Substitutions in a minibinder against a ricin B lectin domain-containing protein from Rhizoctonia solani

The binder covers a surface of the Rhizoctonia solani ricin B lectin domain-containing protein formed by strands and loops, where aromatic side chains lie among charged and polar ones. All structures and effects described here come from computational prediction, and none has been confirmed by experiment.

Target sequence: MPSSQGRILHSTNIIDISSLLELNMPIIPGKYRIKNAMAWTTFDEATDGTHIIHGWQQTNQPNQHWLVKRVGDAYQLKNLASGLYACVDGAYNSSKLHGSNKPCTWCLMQEPDGSVYITFTGTNFVVDLDMGNVANGTTIHLWEKSGATQQRWYFEQLY

Starting binder, 92 residues: MTTEERNTRTIRAMLLAFLAAAGSDVAGTPYAEILERLEAVARIPDPREFYELLKENLEELLEEAGDLLSDVNRTRAEDQLDDAEEYFEAFQ

Modelled complex:
């Protein structure tokens, strides 16, 4: 092990940043903007009464802000504009995300590269931006997990 | 790990992804040096110093080379700059 990654620093207040980047980490509950790793567009709930969740350029409006709540070992995602929860009607390819009064639960774990799969609890389906397309209004749906970049998301905590 | 360090992990990851994507936009120009500086910024352990220098170097990148960046990469730089300004102010 020539990398010396197991070396203990003199002060416990000194953190080895490279070691932290190698860990899978739970998401801290809080307020977030969620961006697709391929497109960098946001997880956006439409404000036109449909509550469709789609890809949209960053606007910094509350319909792009999500309260991430811990429920047991899983999470709920509550939209700060509508008060609705991110949910789907079922676990199948192309199942579309929308705001709902009935919450779904999601498994969230930050990968070593900083990205997150948003996994429908108990399934192999993840939240996927269709083709990673940057266009506003791009479909966000469930898809079988493949590891593709459009299935990975950055959770940016808001202050 | 502190809350500040955990949030900064995500912002560093996004910066590194941006630098990988934007490299071809400025390749062969003097402005490639700004991206090299931003790579060094990504390794700064103190979050306050990280956000301060992130803000300063993204400002310079957009001022000096913004027209060379693709529309997608220019938007990413602008969004990162807006975010860096917010985070920097939060640590004041």
């Amino acid at each position: 092990m020539p990398s010396s990654q197991g070396r203990i620093l003199h002060s416990t207040n000194i953190i080895d940043i490279s070691s932290l980047l190698e860990l899978n980490m739970p998401i801290i509950p809080g307020k977030y903007r969620i961006k697709n790793a391929m497109a960098w567009t946001t997880f956006d709930e439409a404000t036109d009464g449909t509550h469709i969740i789609h890809g949209w350029q960053q606007t910094n409006q509350p319909n792009q802000h999500w309260l991430v709540k811990r429920v047991g070992d899983a999470y709920q995602l509550k939209n700060l504009a509508s008060g609705l929860y991110a949910c789907v009607d079922g676990a199948y390819n192309s199942s579309k995300l929308h705001g709902s009064n009935k919450p779904c639960t999601w498994c969230l774990m930050q990968e070593p590269d900083g990205s997150v799969y948003i996994t429908f609890t108990g399934t192999n389906f993840v939240v996927d931006l269709d083709m990673g397309n940057v266009a506003n209004g791009t479909t966000i749906h469930l898809w079988e997990k493949s590891g593709a970049t459009q299935q990975r998301w950055y959770f940016e905590q808001l202050y | 790990m502190t809350t500040e360090e955990r949030n900064t992990r995500t912002i560093r990851a996004m910066l590194l992804a941006f630098l990988a994507a934007a490299g071809s936009d400025v390749a062969g120009t003097p402005y490639a040096e700004i991206l090299e500086r931003l790579e060094a910024v990504a390794r700064i352990p103190d979050p306050r110093e990280f956000y301060e220098l992130l803000k300063e170097n993204l400002e310079e990148l957009l001022e000096e080379a913004g027209d060379l960046l693709s529309d997608v990469n220019r938007t990413r730089a602008e969004d990162q700059l807006d975010d860096a300004e917010e985070y920097f102010e939060a640590f004041q």

At the outset, M14 and F18 in the binder's first helix and R76 and Q80 in its fourth gather around target W40. Binder D83 forms salt bridges with target R33 and K35, while binder N7, Y87 and A90 meet the target's terminal Y159. Each design is made from, and compared with, the best design so far.

Design 1 carries M14→Y in the first helix, and predicted affinity falls sharply. The methionine lies against target W40, Y154 and E156, whereas the tyrosine variant cannot be placed with confidence. A rigid ring probably does not fit a space that accepts a flexible chain.

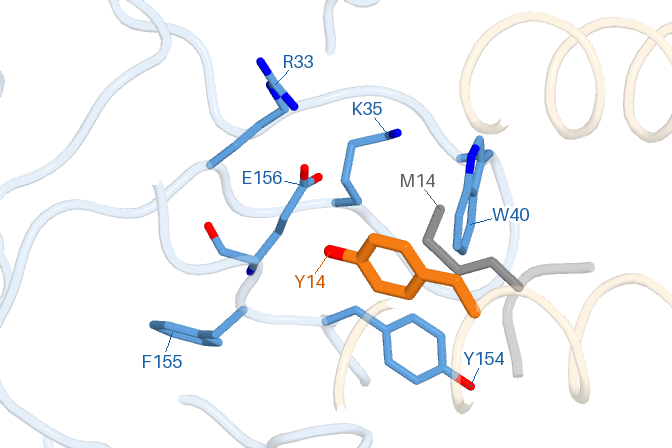
M14→Y near target W40, Y154 and E156, with the old side chain gray, the new one orange and target residues blue. In every panel, a dashed line is a polar contact in that particular model; the text counts only contacts that most of the models share.

Design 2, A90→K in the fourth helix, leaves predicted affinity about the same. Both side chains touch target Y159, and the added charge finds no partner. Alanine stays.

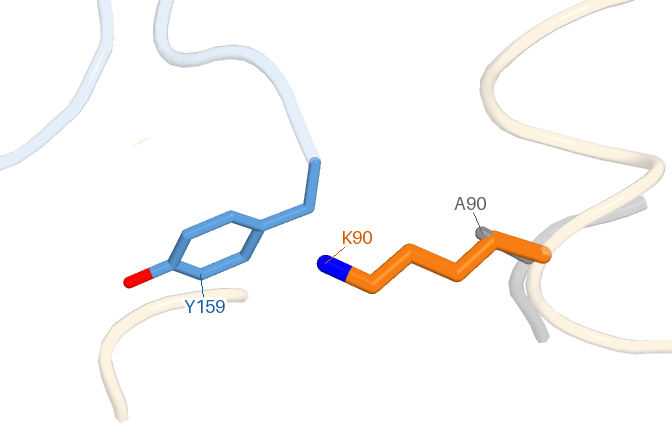
A90→K beside target Y159.

Design 3, F91→H in the binder's terminal loop, is predicted to stabilize the complex. Phenylalanine only grazes target Y159, while the smaller, more polar histidine ring rests against it. The binder also shifts: its R43 reaches target I14, and its D79 replaces D83 as the partner of target K35. The benefit may therefore be spread across the interface. H91 is carried forward.

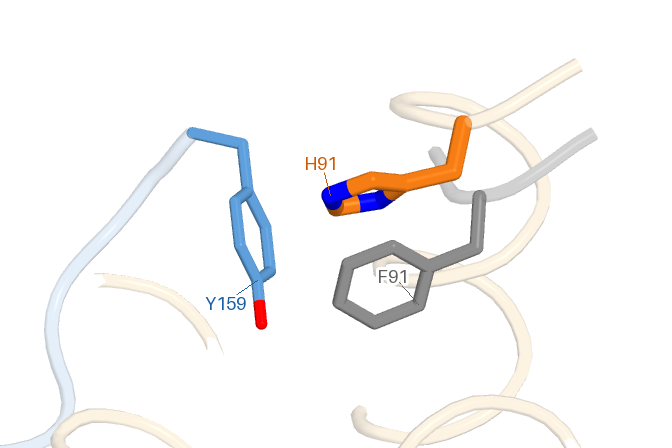
F91→H beside target Y159, with the old binder laid onto the new pose.

With T10→E in the first helix, design 4 has much lower predicted affinity. Glutamate keeps the hydrogen bond to target Q110, but loses threonine's contact with target Y154 and its bond to the backbone of target F155. A longer, charged side chain is probably costly to bury here.

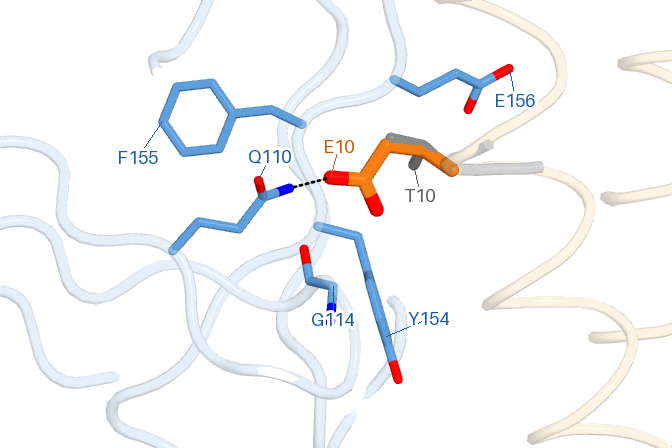
T10→E near target Q110, Y154 and F155.

Design 5 places E36→L in the second helix, with little effect on predicted affinity. Neither residue engages the target consistently, and glutamate is retained.

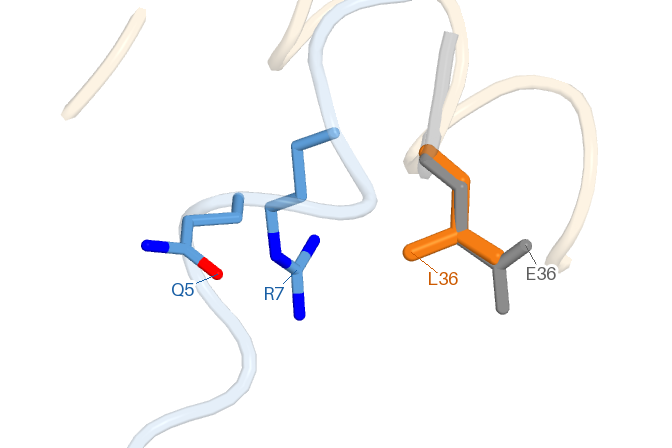
E36→L with target Q5 and R7.

Design 6 combines R76→K + D82→E in the fourth helix, and predicted affinity rises. Lysine, like arginine, lies on target W40 and hydrogen bonds to the backbone of target M38. Glutamate, one carbon longer than aspartate, turns marginal contacts with target Q58 and N60 into hydrogen bonds. That reach is a plausible explanation, although neither substitution is tested alone. Both are carried forward.

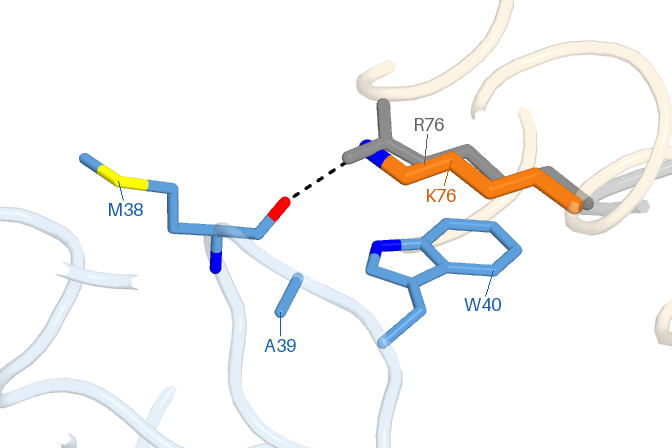
R76→K near target M38, A39 and W40.

Design 7, N7→H + K76→R, is expected to reduce affinity. In the first helix, histidine preserves asparagine's hydrogen bonds to target Y159 and the Q157 backbone, while arginine makes the same contacts as lysine. The binder moves, however, losing the bonds from its R9 and T10 to target Q110 and the contact of T10 with target Y154. Other contacts form, and the decline cannot be assigned to either substitution.

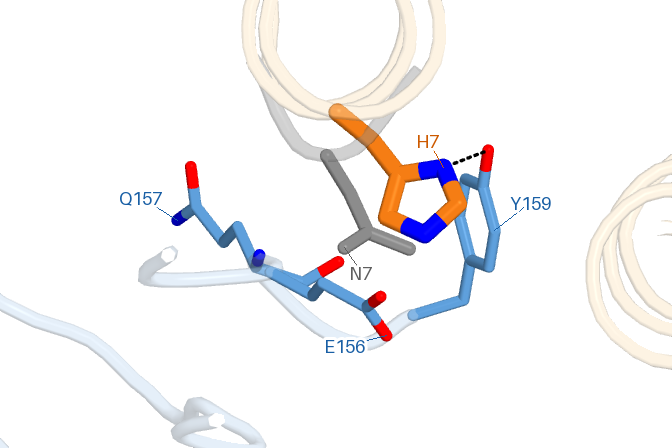
N7→H near target E156, Q157 and Y159.

In design 8, L16→V, predicted affinity is essentially unchanged. Neither side chain at this first-helix position makes a lasting target contact in these models, and leucine stays.

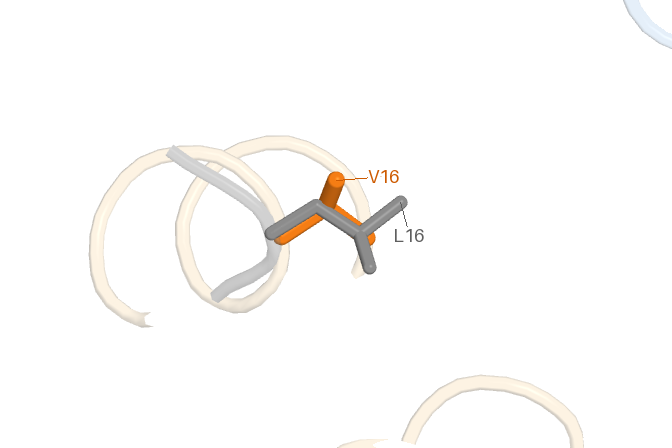
L16→V, with no target residue close enough to be drawn.

Design 9, T3→V near the start of the first helix, also holds predicted affinity level. Valine, similar in shape to threonine, keeps the contact with target Q157 and adds one with Y159, to no evident advantage. It is not adopted.

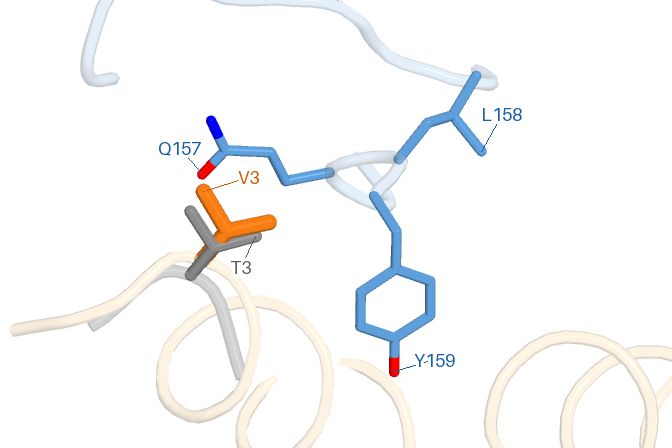
T3→V near target Q157, L158 and Y159.

Design 10, F18→L + K76→Y, is predicted to destabilize the complex greatly. Leucine scarcely reaches target W40, which phenylalanine covers. Tyrosine still touches W40 but lacks lysine's bond to the target M38 backbone, and binder Q80 leaves W40 as the pose changes. Disruption around the tryptophan is the likely cause, though the share of each substitution is unknown.

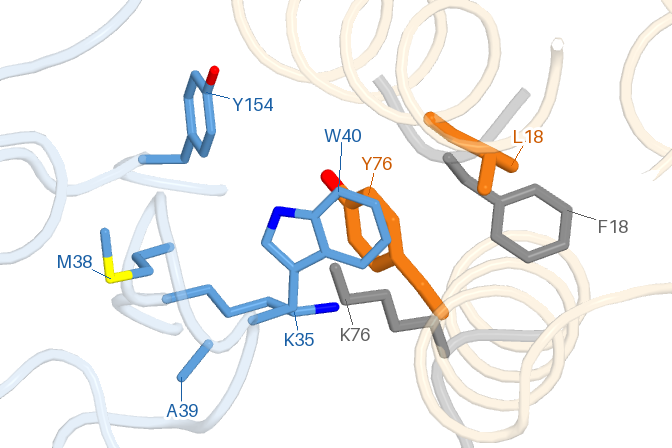
F18→L + K76→Y near target M38, W40 and Y154.

Design 11 introduces P45→L in the loop after the second helix, and predicted affinity decreases steeply. Proline rests on target I14, whereas leucine finds no stable partner and the binder is repositioned. The proline ring may hold the loop in a shape that suits this part of the target.

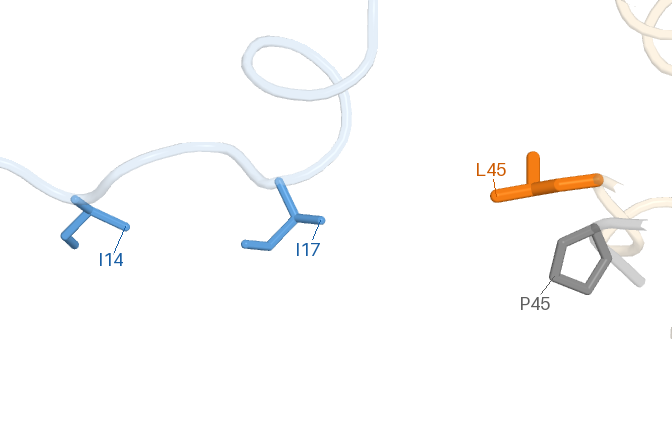
P45→L with target I14 and I17.

Design 12, Y87→F in the fourth helix, makes no appreciable difference to predicted affinity. Phenylalanine sits more fully against target Y159 than tyrosine does, and the hydroxyl appears dispensable. Tyrosine is retained.

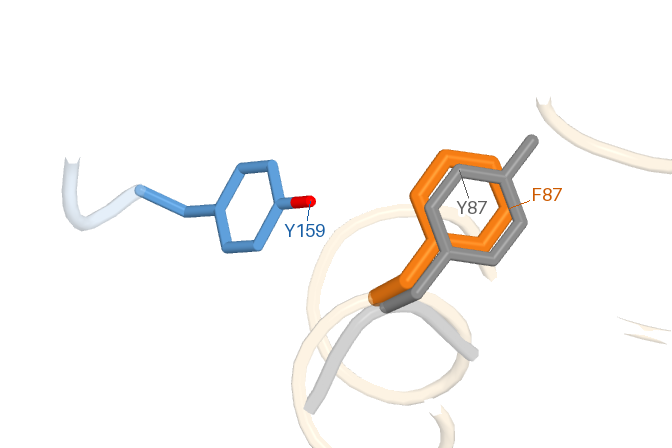
Y87→F beside target Y159.

For design 13, P45→N + D83→W, predicted affinity is lower. Asparagine trades proline's contact with target I14 for contacts with N13 and I15, including a backbone hydrogen bond to N13. Tryptophan gives up aspartate's salt bridge to target R33 and hardly touches the surface. Loss of the charge pair, of proline's rigidity, or of both may outweigh the new contacts.

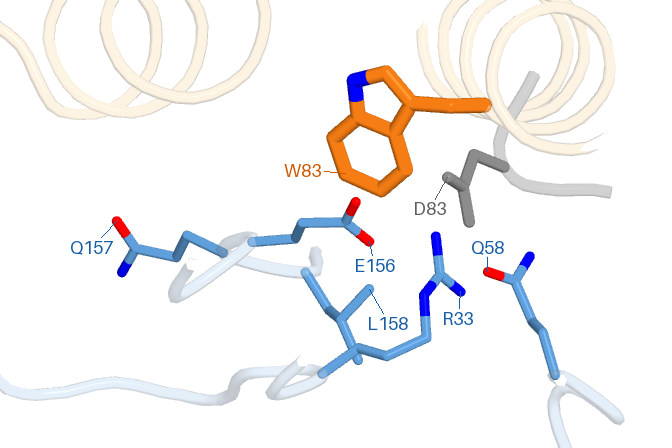
D83→W near target R33, Q58 and E156.

Design 14 pairs N7→H + R9→E in the first helix, and predicted affinity stays much the same. Histidine again keeps asparagine's hydrogen bonds. Glutamate touches target L20 in place of arginine's contacts with target L21, M25 and Q110, and in the shifted pose binder D83 regains its salt bridge to target K35. Gains and losses may cancel, and neither substitution is kept.

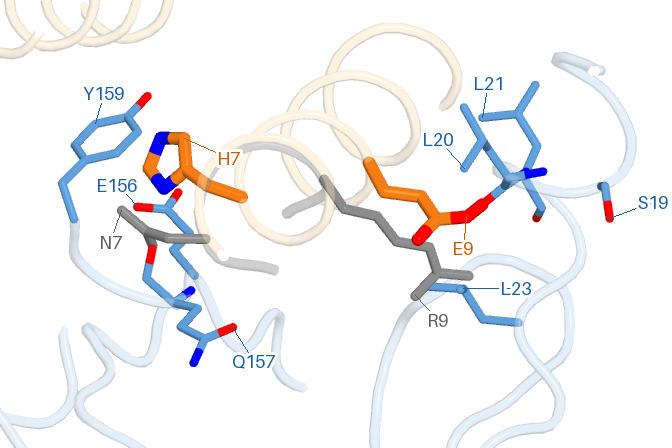
N7→H + R9→E near target L20, L21, Q157 and Y159.

Design 15, Q80→M in the fourth helix, is neutral for predicted affinity. Both residues lie against target W40, suggesting that a flexible chain of this length serves whether polar or not. Glutamine stays.

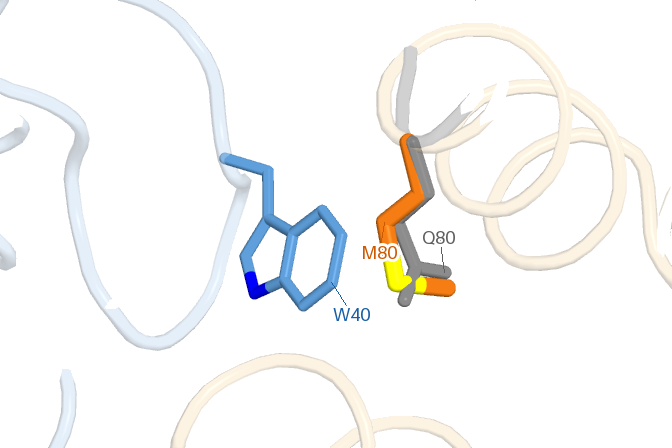
Q80→M beside target W40.

Design 16 makes the first-helix substitution R6→S, and predicted affinity increases. Arginine leans on target I28, whereas serine contacts target Q157 and hydrogen bonds to it. The binder resettles, with its M1 on target I28 and its T3 and N7 against target Y159, although its T10 loses the bond to target Q110. The short side chain may let the helix seat more closely along the target's C-terminal end. S6 is carried forward.

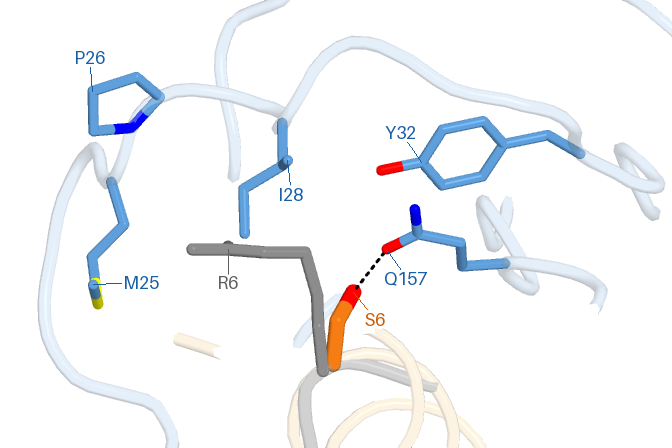
R6→S near target M25, I28 and Q157.

Design 17 repeats T3→V on this new background, and predicted affinity again holds steady. Threonine already touches target Q157 and Y159, and valine merely matches it, so threonine remains.

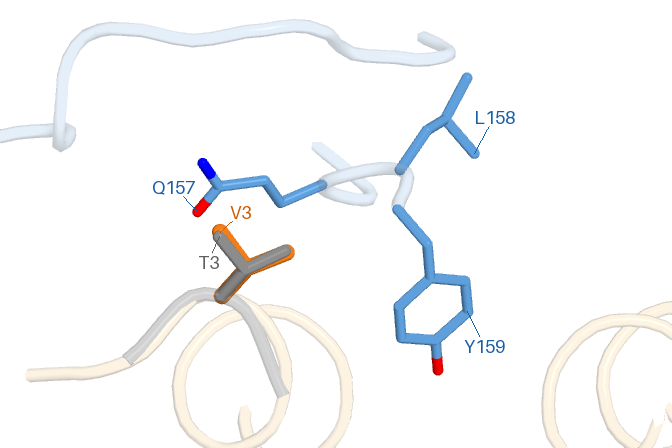
T3→V with target Q157, L158 and Y159.

Design 18, E36→D + R43→L in the second helix, has comparable predicted affinity. Neither acid at position 36 has a steady target partner. Leucine keeps arginine's contact with target I14, while the backbone hydrogen bond to target I15 disappears without evident cost. Neither substitution is adopted.

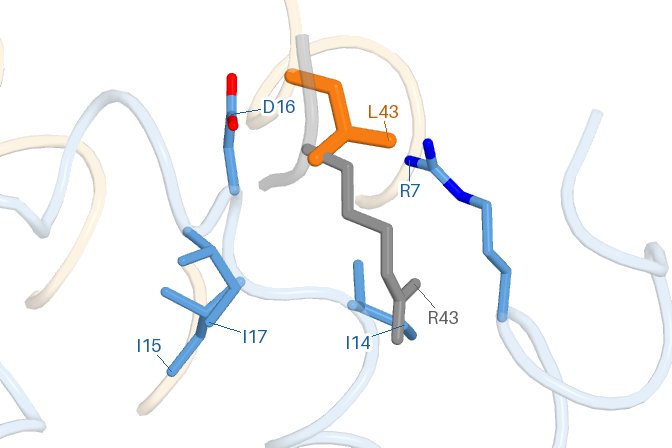
R43→L near target I14, I15 and I17.

The best design overall is design 16, which carries R6→S + R76→K + D82→E + F91→H and has far higher predicted affinity than the starting binder. Its interface is modelled with confidence.

Final sequence: MTTEESNTRTIRAMLLAFLAAAGSDVAGTPYAEILERLEAVARIPDPREFYELLKENLEELLEEAGDLLSDVNRTKAEDQLEDAEEYFEAHQ

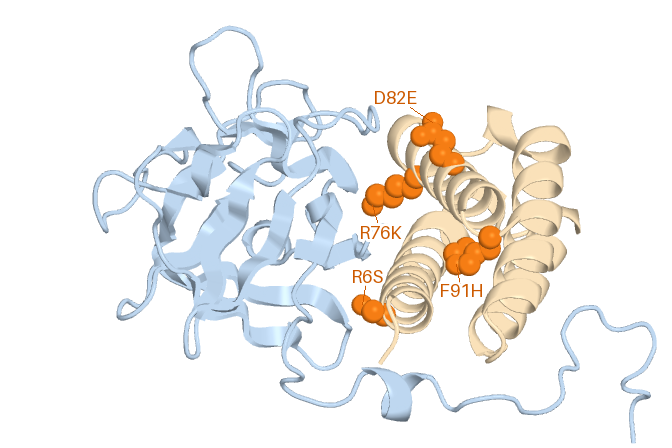
The whole final complex, with the target pale blue, the binder pale orange and side chains that differ from the start as orange spheres.

The predictions favor a binder that encloses target W40 with a flexible hydrophobic residue at position 14, an aromatic ring at 18, glutamine or methionine at 80, and a long basic residue at 76 that reaches the target M38 backbone. Along the target's C-terminal residues, Y154 to Y159, they favor small polar side chains at binder positions 6, 7 and 10, together with histidine at 91. Acidic residues at binder positions 82, 83 and 86 complement target R33, Q58 and N60, and proline at 45 suits the loop facing target N13 to I15. Binder positions 3, 16, 36, 43, 87 and 90 tolerate the substitutions tried. The predictions argue most clearly against tyrosine at 14, glutamate at 10 and leucine at 45. On the less direct evidence of paired substitutions, they also disfavor thinning the contacts around target W40 or replacing the acid at binder position 83 with a bulky ring.